User: The target is a transcriptional regulator of the AraC family from Sinorhizobium; the sequence may be one domain of it.
Target: MVQDSCDLLAQQVDQKITLSKLARMIGTNRTTLVNRFEASFNCGPMTWLRHYRMTLAAGSLRNGHESVATVAESLGYENSNNFSTAFKAFHGLSPLRYRKMVAGREKPA
Starting antibody Fv, HC then LC, each numbered sequentially along its chain: VH: QVQLQQSGAELVRPGTSVKVSCKASGYLFNYFYMQWIKQRPGQGLEWIGVIYPSKGITDYNANFKGKATLTADKSSSIVYMQLSSLTSDDSAVYFCARTYSPSPSPLAYWGQGTTLTVSS VL: DVVMTQTPLSLPVSLGDQASISCSSSQSVLNSDGDTLLHWYLQKPGQSPKLLIYKASNRFSGVPDRFSGSGSGTYFTLKISRVEAEDLGVYFCSQGLGRQITFGGGTKLEIK

In silico complex, binder last:
Amino acid sequence: MVQDSCDLLAQQVDQKITLSKLARMIGTNRTTLVNRFEASFNCGPMTWLRHYRMTLAAGSLRNGHESVATVAESLGYENSNNFSTAFKAFHGLSPLRYRKMVAGREKPA
Amino acid sequence: QVQLQQSGAELVRPGTSVKVSCKASGYLFNYFYMQWIKQRPGQGLEWIGVIYPSKGITDYNANFKGKATLTADKSSSIVYMQLSSLTSDDSAVYFCARTYSPSPSPLAYWGQGTTLTVSS
Amino acid sequence: DVVMTQTPLSLPVSLGDQASISCSSSQSVLNSDGDTLLHWYLQKPGQSPKLLIYKASNRFSGVPDRFSGSGSGTYFTLKISRVEAEDLGVYFCSQGLGRQITFGGGTKLEIK
């Protein structure tokens, strides 16, 4: 259940997916799915997905040359403003400042 | 049972490099993160960085940029930390710790530590 | 950037005493989800740290209920209702807001 859920979320990282949709796709209910994720990860499946997206975002900004808008779209964000807000909330600095920091041009905030 | 088995103590000379390993077992290795933490004798804990082994994605404390390099071998479930240009300031115990996400995740599972001694 | 300050640095106690350890942060450790990213660890001599309390007040699996965490914003407290010999060691707080993990300087819990 948990491994199949993680694989599904990773395969559809660029898609909008809800807890209810994930539970239906796995063949279980929301409560059971959340409880199984809490047992494995100490977090729910949607929290796991958000953290996974933010991890991939950091990797793309570090190693790639795609625009912030392109990175946002590839991770299921409707626009780069929503992505940048979420990225800053998670990583503590904007996507552009992060790119500069990993290139060795700026200290983190 | 989650287990993190670290490589043994190292005694090395200044200016050299060393590679410390952390072998993971008892969990879904590809869906978790590995943190590395430094503890100097009689001092507190300092975060080095994190790796997501499944994708090789890393992030580092600015104080360790250029000093530490994190890598992973997914097929053997091993994470490595290489320390370069060693000085006496690098003498410490180094821990790996598994987390479910980068920095927000609490450090619930730790390796036993690897003691590094850099002496002339 | 976030500085974590623990007090006291050393806390001598008798077995059975209540102990209280404080941790303050230079800024709020509350994330956008409403989670307080403040965690507590115990390190016994010659061992790795062990997680006690996560997200300010949640006991980790297997941690005795004599341990409790509280606080919000920038000020947090770990309490031990009745100190036992197995509780001796160094206590650390940490925060995980943003991309970095930062630790407090530690509090040594020791016998008078």
The structures and binding outcomes discussed here are all computed by a structure prediction model, not measured.

User: HC S101 sits in CDR-H3. What does S101D do to the starting design?

Model: The mutation is predicted to be damaging, so the starting design stays the running best. S101 hydrogen-bonds to target H51 and rests against it. In the mutant, D101 only grazes H51, and nearby contacts go too: HC Y31 with target Q3, HC Y100 with C43 and HC P104 with F90. Aspartate is larger than serine and charged, so it may not fit the same spot.

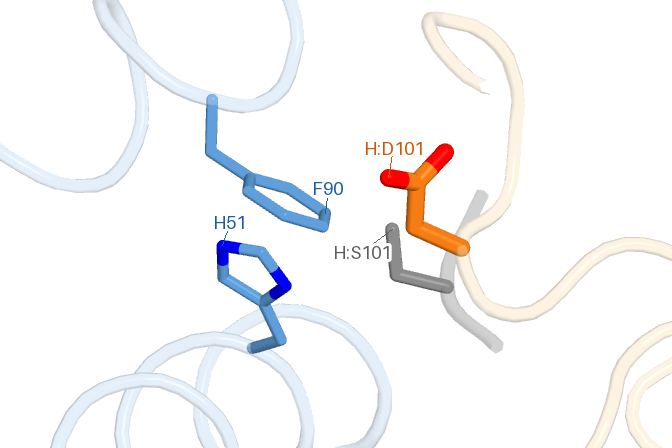
Close-up of HC S101D near target H51 and F90, with the old side chain in gray, the new one in orange and the target in blue. These views use one predicted model apiece and draw its polar contacts as dashes; the text follows the consensus of the predictions, so the two can differ.

User: In LC CDR-L3, G96 has no steady contact with the target. What about G96Y?

Model: G96Y is predicted to be strongly advantageous, and the mutant becomes the running best. The contacts don't explain why, because Y96 has no steady target contact either. The differences lie in HC: L28 now reaches target V2 and F41, and Y31 gains Y52 but gives up Q3, while Y100 loses F41 and C43. A large aromatic side chain in place of glycine might favor a different arrangement of the loops, but that is a guess.

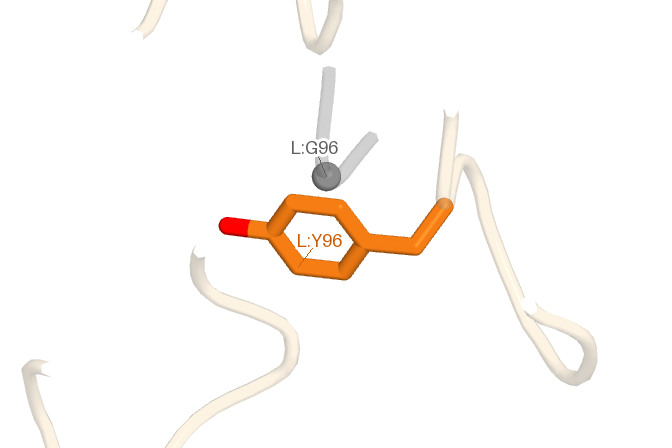
Close-up of LC G96Y, with no target residue close enough to be drawn.

User: Next is a triple mutant of the running best: HC Y31I + HC K55R + LC S32G. Y31 is in CDR-H1, K55 in CDR-H2 and S32 in CDR-L1. How does it fare?

Model: Together these mutations are predicted to be severely damaging, and the model no longer places the binder with confidence. The running best is unchanged. In it, Y31 lies among target C6, F41, W48 and Y52 and hydrogen-bonds to D7. K55 rests on L56, and S32 is only loosely near A89. Isoleucine has neither an aromatic ring nor a hydroxyl, so Y31I is a plausible culprit, though the trio cannot prove it.

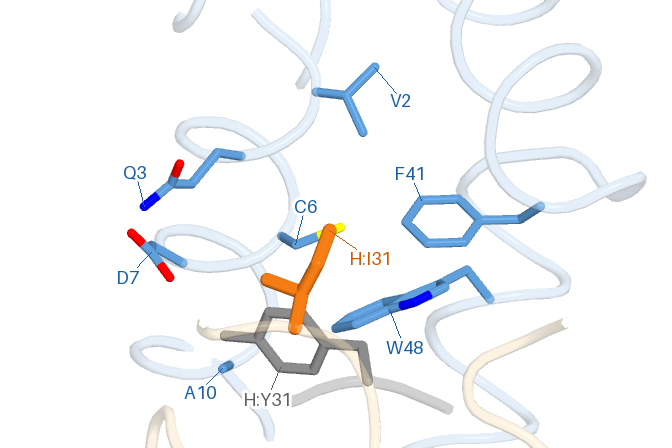
Close-up of HC Y31I near target V2, Q3, C6, D7, A10, F41 and W48.

User: Phenylalanine would keep the ring at that position. What happens with HC Y31F + HC Y52R + HC I57Y, the last two in CDR-H2?

Model: This mutant, too, is predicted to be severely damaging, again without a dependable pose, and is not carried forward. Y31F keeps the aromatic ring but cannot make the side-chain hydrogen bond to target D7. Y52 normally stacks against target Y52 and T55, and arginine puts a positive charge there instead. I57 touches T55, L56 and G59. Any of the three changes could contribute, and the mutant doesn't separate them.

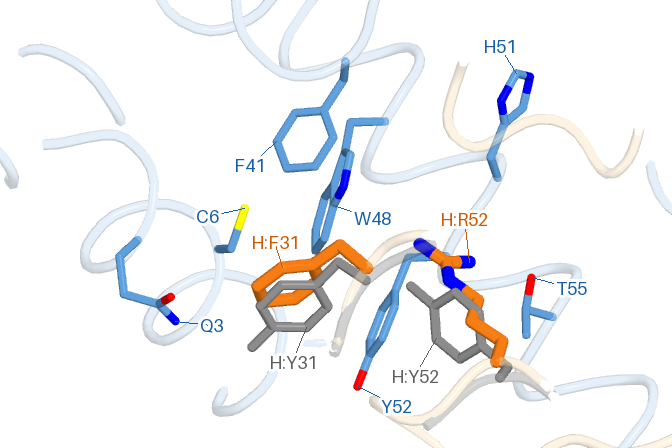
Close-up of HC Y31F and Y52R, laid onto the earlier design's pose, near target Q3, C6, F41, W48, H51, Y52 and T55.

User: Now HC L28K + HC P102L + HC S103D: one mutation in CDR-H1 and two in CDR-H3. What is the result?

Model: The combination is predicted to be damaging, though here the pose survives; the running best stands. L28 covers target V2, Q3 and F41, whereas K28 touches S40 and F41. L102 keeps P102's contacts with F41 and C43 and adds W48 and H51. D103 hydrogen-bonds to H51 but gives up S103's packing against H51 and F90. Elsewhere, Y31 trades its hydrogen bond to D7 for one to Q3 and loses Y52, and the backbone of Y100 loses its hydrogen bond to N42. New HC contacts with R105, from Y60 and A62, evidently don't compensate. One possible reason is that charged lysine suits the greasy patch around V2 less well than leucine does.

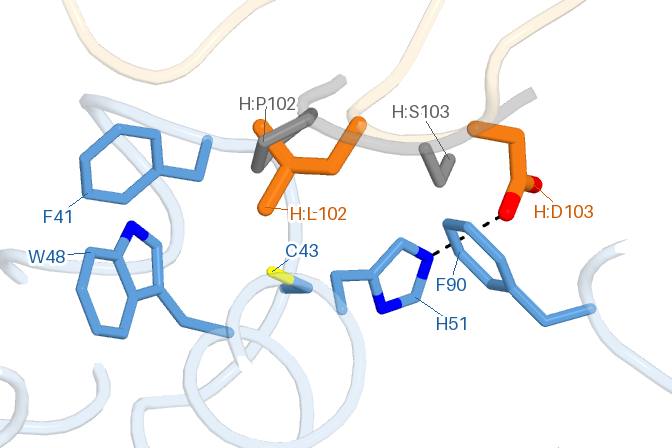
Close-up of HC P102L and S103D near target F41, C43, W48, H51 and F90.

User: What about HC Y31L + HC F32Y + LC G98F, on the same running best?

Model: The model predicts severe damage and finds no trustworthy placement, so nothing is kept. Y31L removes both the ring and the hydroxyl that serve the pocket around target C6, F41, W48, Y52 and D7. F32 lies against F41, and tyrosine adds a polar group there. G98, in CDR-L3, comes only loosely near F90, H91 and G92, where phenylalanine is much bulkier. The blame can't be divided among them.

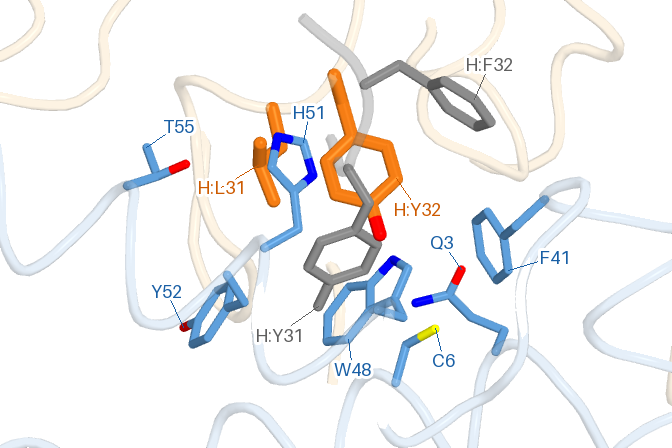
Close-up of HC Y31L and F32Y near target Q3, C6, F41, W48, H51, Y52 and T55.

User: HC Y100F is a single mutation in CDR-H3. Does losing that hydroxyl matter?

Model: Hardly: Y100F is predicted to be tolerated, with no real change, and the running best remains as it was. Y100 contacts target N42 through its side chain, which also hydrogen-bonds to it, and through a backbone hydrogen bond. F100 loses only the side-chain hydrogen bond. LC R99 moves from M101 to H91, and HC K65 comes near the like-charged R62. The surviving backbone bond and packing may be enough at this position.

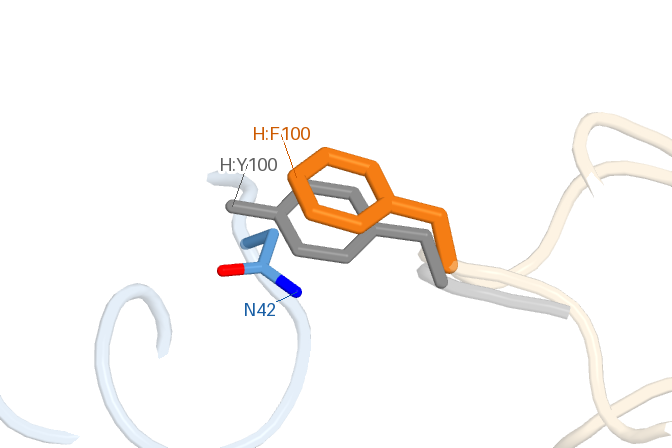
Close-up of HC Y100F near target N42.

User: And HC Y33P, in CDR-H1?

Model: Y33P is predicted to be damaging, so it is dropped. Y33 hydrogen-bonds to target T55 and packs against T55 and F90; P33 has no steady contact with the target. HC Y52 also loses target Y52, and HC Y100 loses its side-chain hydrogen bond to N42. LC L97 gains G92, which doesn't make up the difference. Proline offers neither tyrosine's ring nor its hydroxyl, a likely reason for the loss.

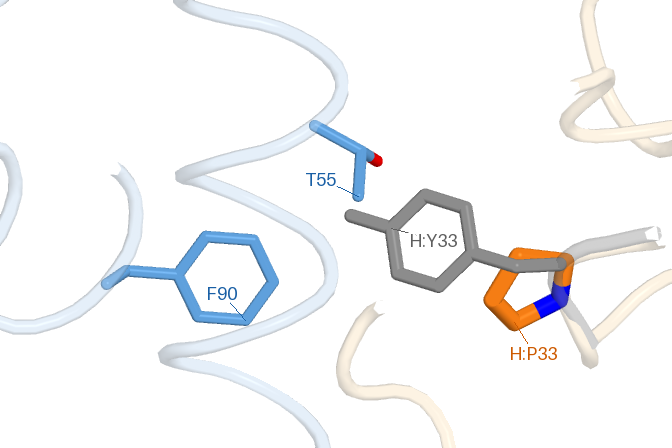
Close-up of HC Y33P near target T55 and F90.

User: Does a bigger aromatic work at position 31? Take HC Y31W + HC Y52T + HC P104V.

Model: This triple mutant is predicted to be severely damaging, and no reliable pose emerges; the running best holds. Tryptophan is aromatic but larger than tyrosine, so it may not fit the space between target C6, F41, W48 and Y52. Threonine at 52 gives up the aromatic surface facing target Y52 and T55. P104 touches F90, and valine's effect there is unknown. Since the three come together, the role of W31 stays open.

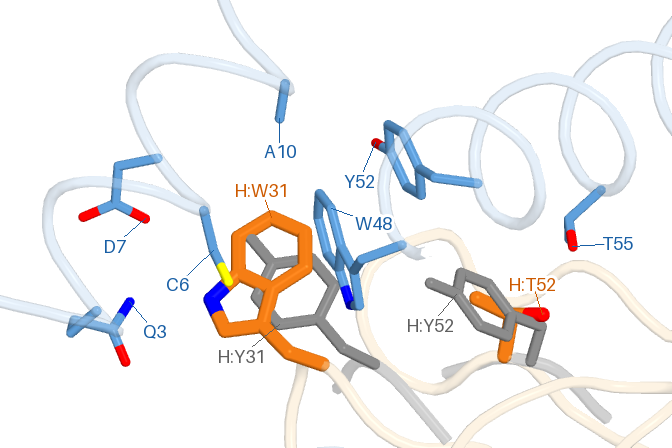
Close-up of HC Y31W and Y52T near target Q3, C6, D7, A10, W48, Y52 and T55.

User: S101D returns in HC L28I + HC S101D + LC N31P, with N31 in CDR-L1. How does this mutant compare?

Model: It is predicted to be advantageous, and all three mutations are carried into the new running best. I28 keeps target V2 and F41 but releases Q3. Position 101 has only loose contacts before and after, and position 31 of LC has none that are steady. The binder's pose shifts: LC Y96 now hydrogen-bonds to H91 and packs against it, and LC L97 reaches G92, while HC I57 loses its firm contacts with T55, L56 and G59. The new light-chain contacts may account for the gain, but no single mutation can be credited. S101D alone is damaging in the starting design, so its effect may depend on its surroundings.

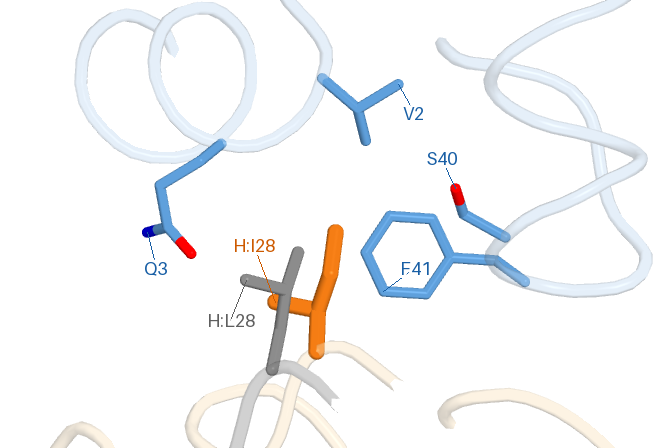
Close-up of HC L28I near target V2, Q3, S40 and F41.

User: With I57 now only lightly in touch with the target, what does HC I57M do?

Model: I57M is predicted to be tolerated, with outcomes about level, so the running best is kept. I57 brushes target T55 and L56; M57 makes firmer contact with T55. Both side chains are hydrophobic and of similar size, which fits the small effect.

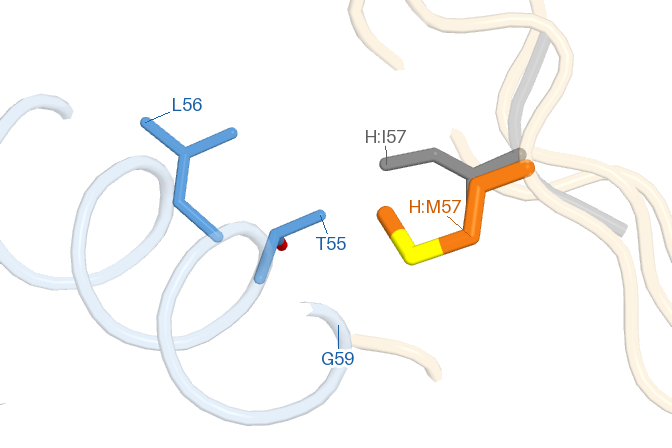
Close-up of HC I57M near target T55, L56 and G59.

User: Then HC I28N + HC Y100L + LC D35Q, the last in CDR-L1?

Model: As a set, these mutations are predicted to be tolerated, about equal to the running best, which is retained. N28 gives up target V2 but keeps F41 and hydrogen-bonds to Q3. L100 loses the backbone hydrogen bond to N42 and has only slight contact with F41 and N42. Q35 comes loosely near A89, where D35 has no steady contact. The polar contact with Q3 may offset some of the losses, though opposing effects could be hidden within the set.

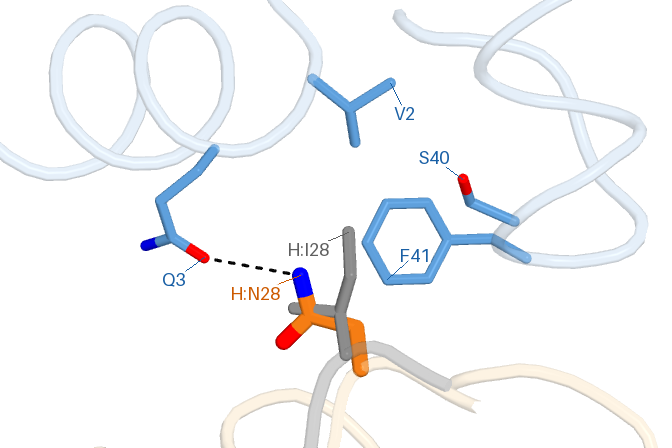
Close-up of HC I28N near target V2, Q3, S40 and F41.

User: HC Y52 has so far changed only in company. What does HC Y52G do alone?

Model: On its own, Y52G is predicted to be severely damaging: the confident pose disappears, and the mutation is rejected. Y52 packs against target Y52 and T55, and glycine has no side chain to replace that surface. This is the clearest evidence that the tyrosine matters here.

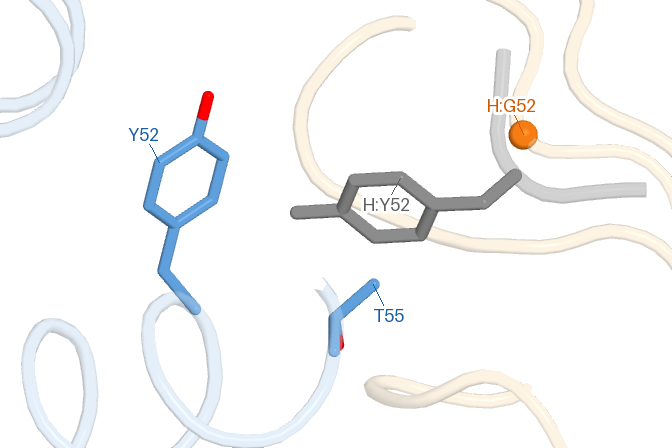
Close-up of HC Y52G, laid onto the earlier design's pose, near target Y52 and T55.

User: And HC Y31T + HC Y52E + HC S103R?

Model: That mutant is predicted to be severely damaging, with no confident pose, and the running best stays. T31 is small and not aromatic, although it keeps a hydroxyl. E52 replaces an aromatic side chain with a negative charge, and R103 puts a large positive one where S103 touches target F90. Y52G already shows that losing Y52 can be enough, so the other two cannot be judged here.

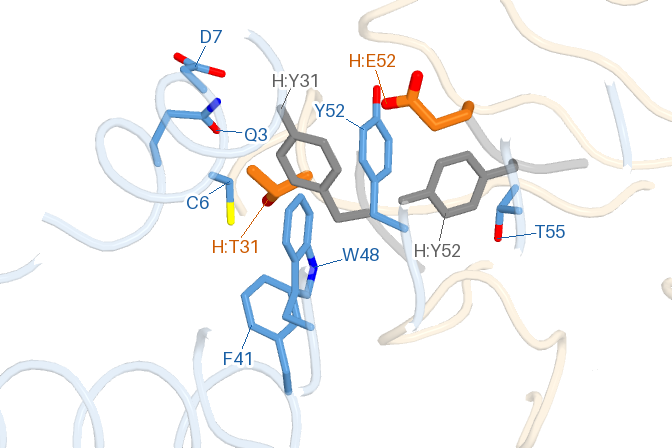
Close-up of HC Y31T and Y52E near target Q3, C6, D7, F41, W48, Y52 and T55.

User: Which design ends up best overall?

Model: The one carrying LC G96Y, HC L28I, HC S101D and LC N31P. It is predicted to be far better than the starting design, with a confident interface.
Final design, HC then LC: VH: QVQLQQSGAELVRPGTSVKVSCKASGYIFNYFYMQWIKQRPGQGLEWIGVIYPSKGITDYNANFKGKATLTADKSSSIVYMQLSSLTSDDSAVYFCARTYDPSPSPLAYWGQGTTLTVSS VL: DVVMTQTPLSLPVSLGDQASISCSSSQSVLPSDGDTLLHWYLQKPGQSPKLLIYKASNRFSGVPDRFSGSGSGTYFTLKISRVEAEDLGVYFCSQYLGRQITFGGGTKLEIK

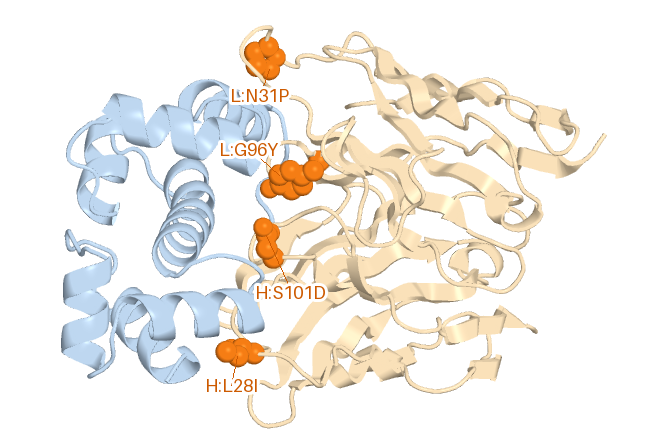
The whole final complex, with the target in pale blue, the binder in pale orange and the side chains that differ from the start as orange spheres.

User: So what does this target want from a binder?

Model: The predictions favor an aromatic, tyrosine-rich heavy-chain surface. HC Y52 should stay, to face target Y52 and T55; glycine alone is severely damaging. HC Y33 is also worth keeping for T55, and proline is best avoided there. HC Y31 meets C6, F41, W48, Y52 and D7, and every mutant that changes it fares far worse, but always alongside other mutations, so its importance is likely rather than isolated.

At HC 28, a hydrophobic side chain suits V2 and F41. Asparagine is tolerated within a set, while lysine appears only in a damaging one. HC 100 accepts phenylalanine, and HC 57 accepts methionine. HC P102, S103 and P104 line F41, C43, W48 and F90, but their own contributions are never isolated.

On the light chain, tyrosine at 96 is the clearest gain, and in the final pose it meets H91. L97, R99 and Q100 add contacts with G92, L93, A58, H91 and R105, but remain untested. Aspartate at HC 101 calls for caution: it is damaging alone in the starting design, yet part of an advantageous set later.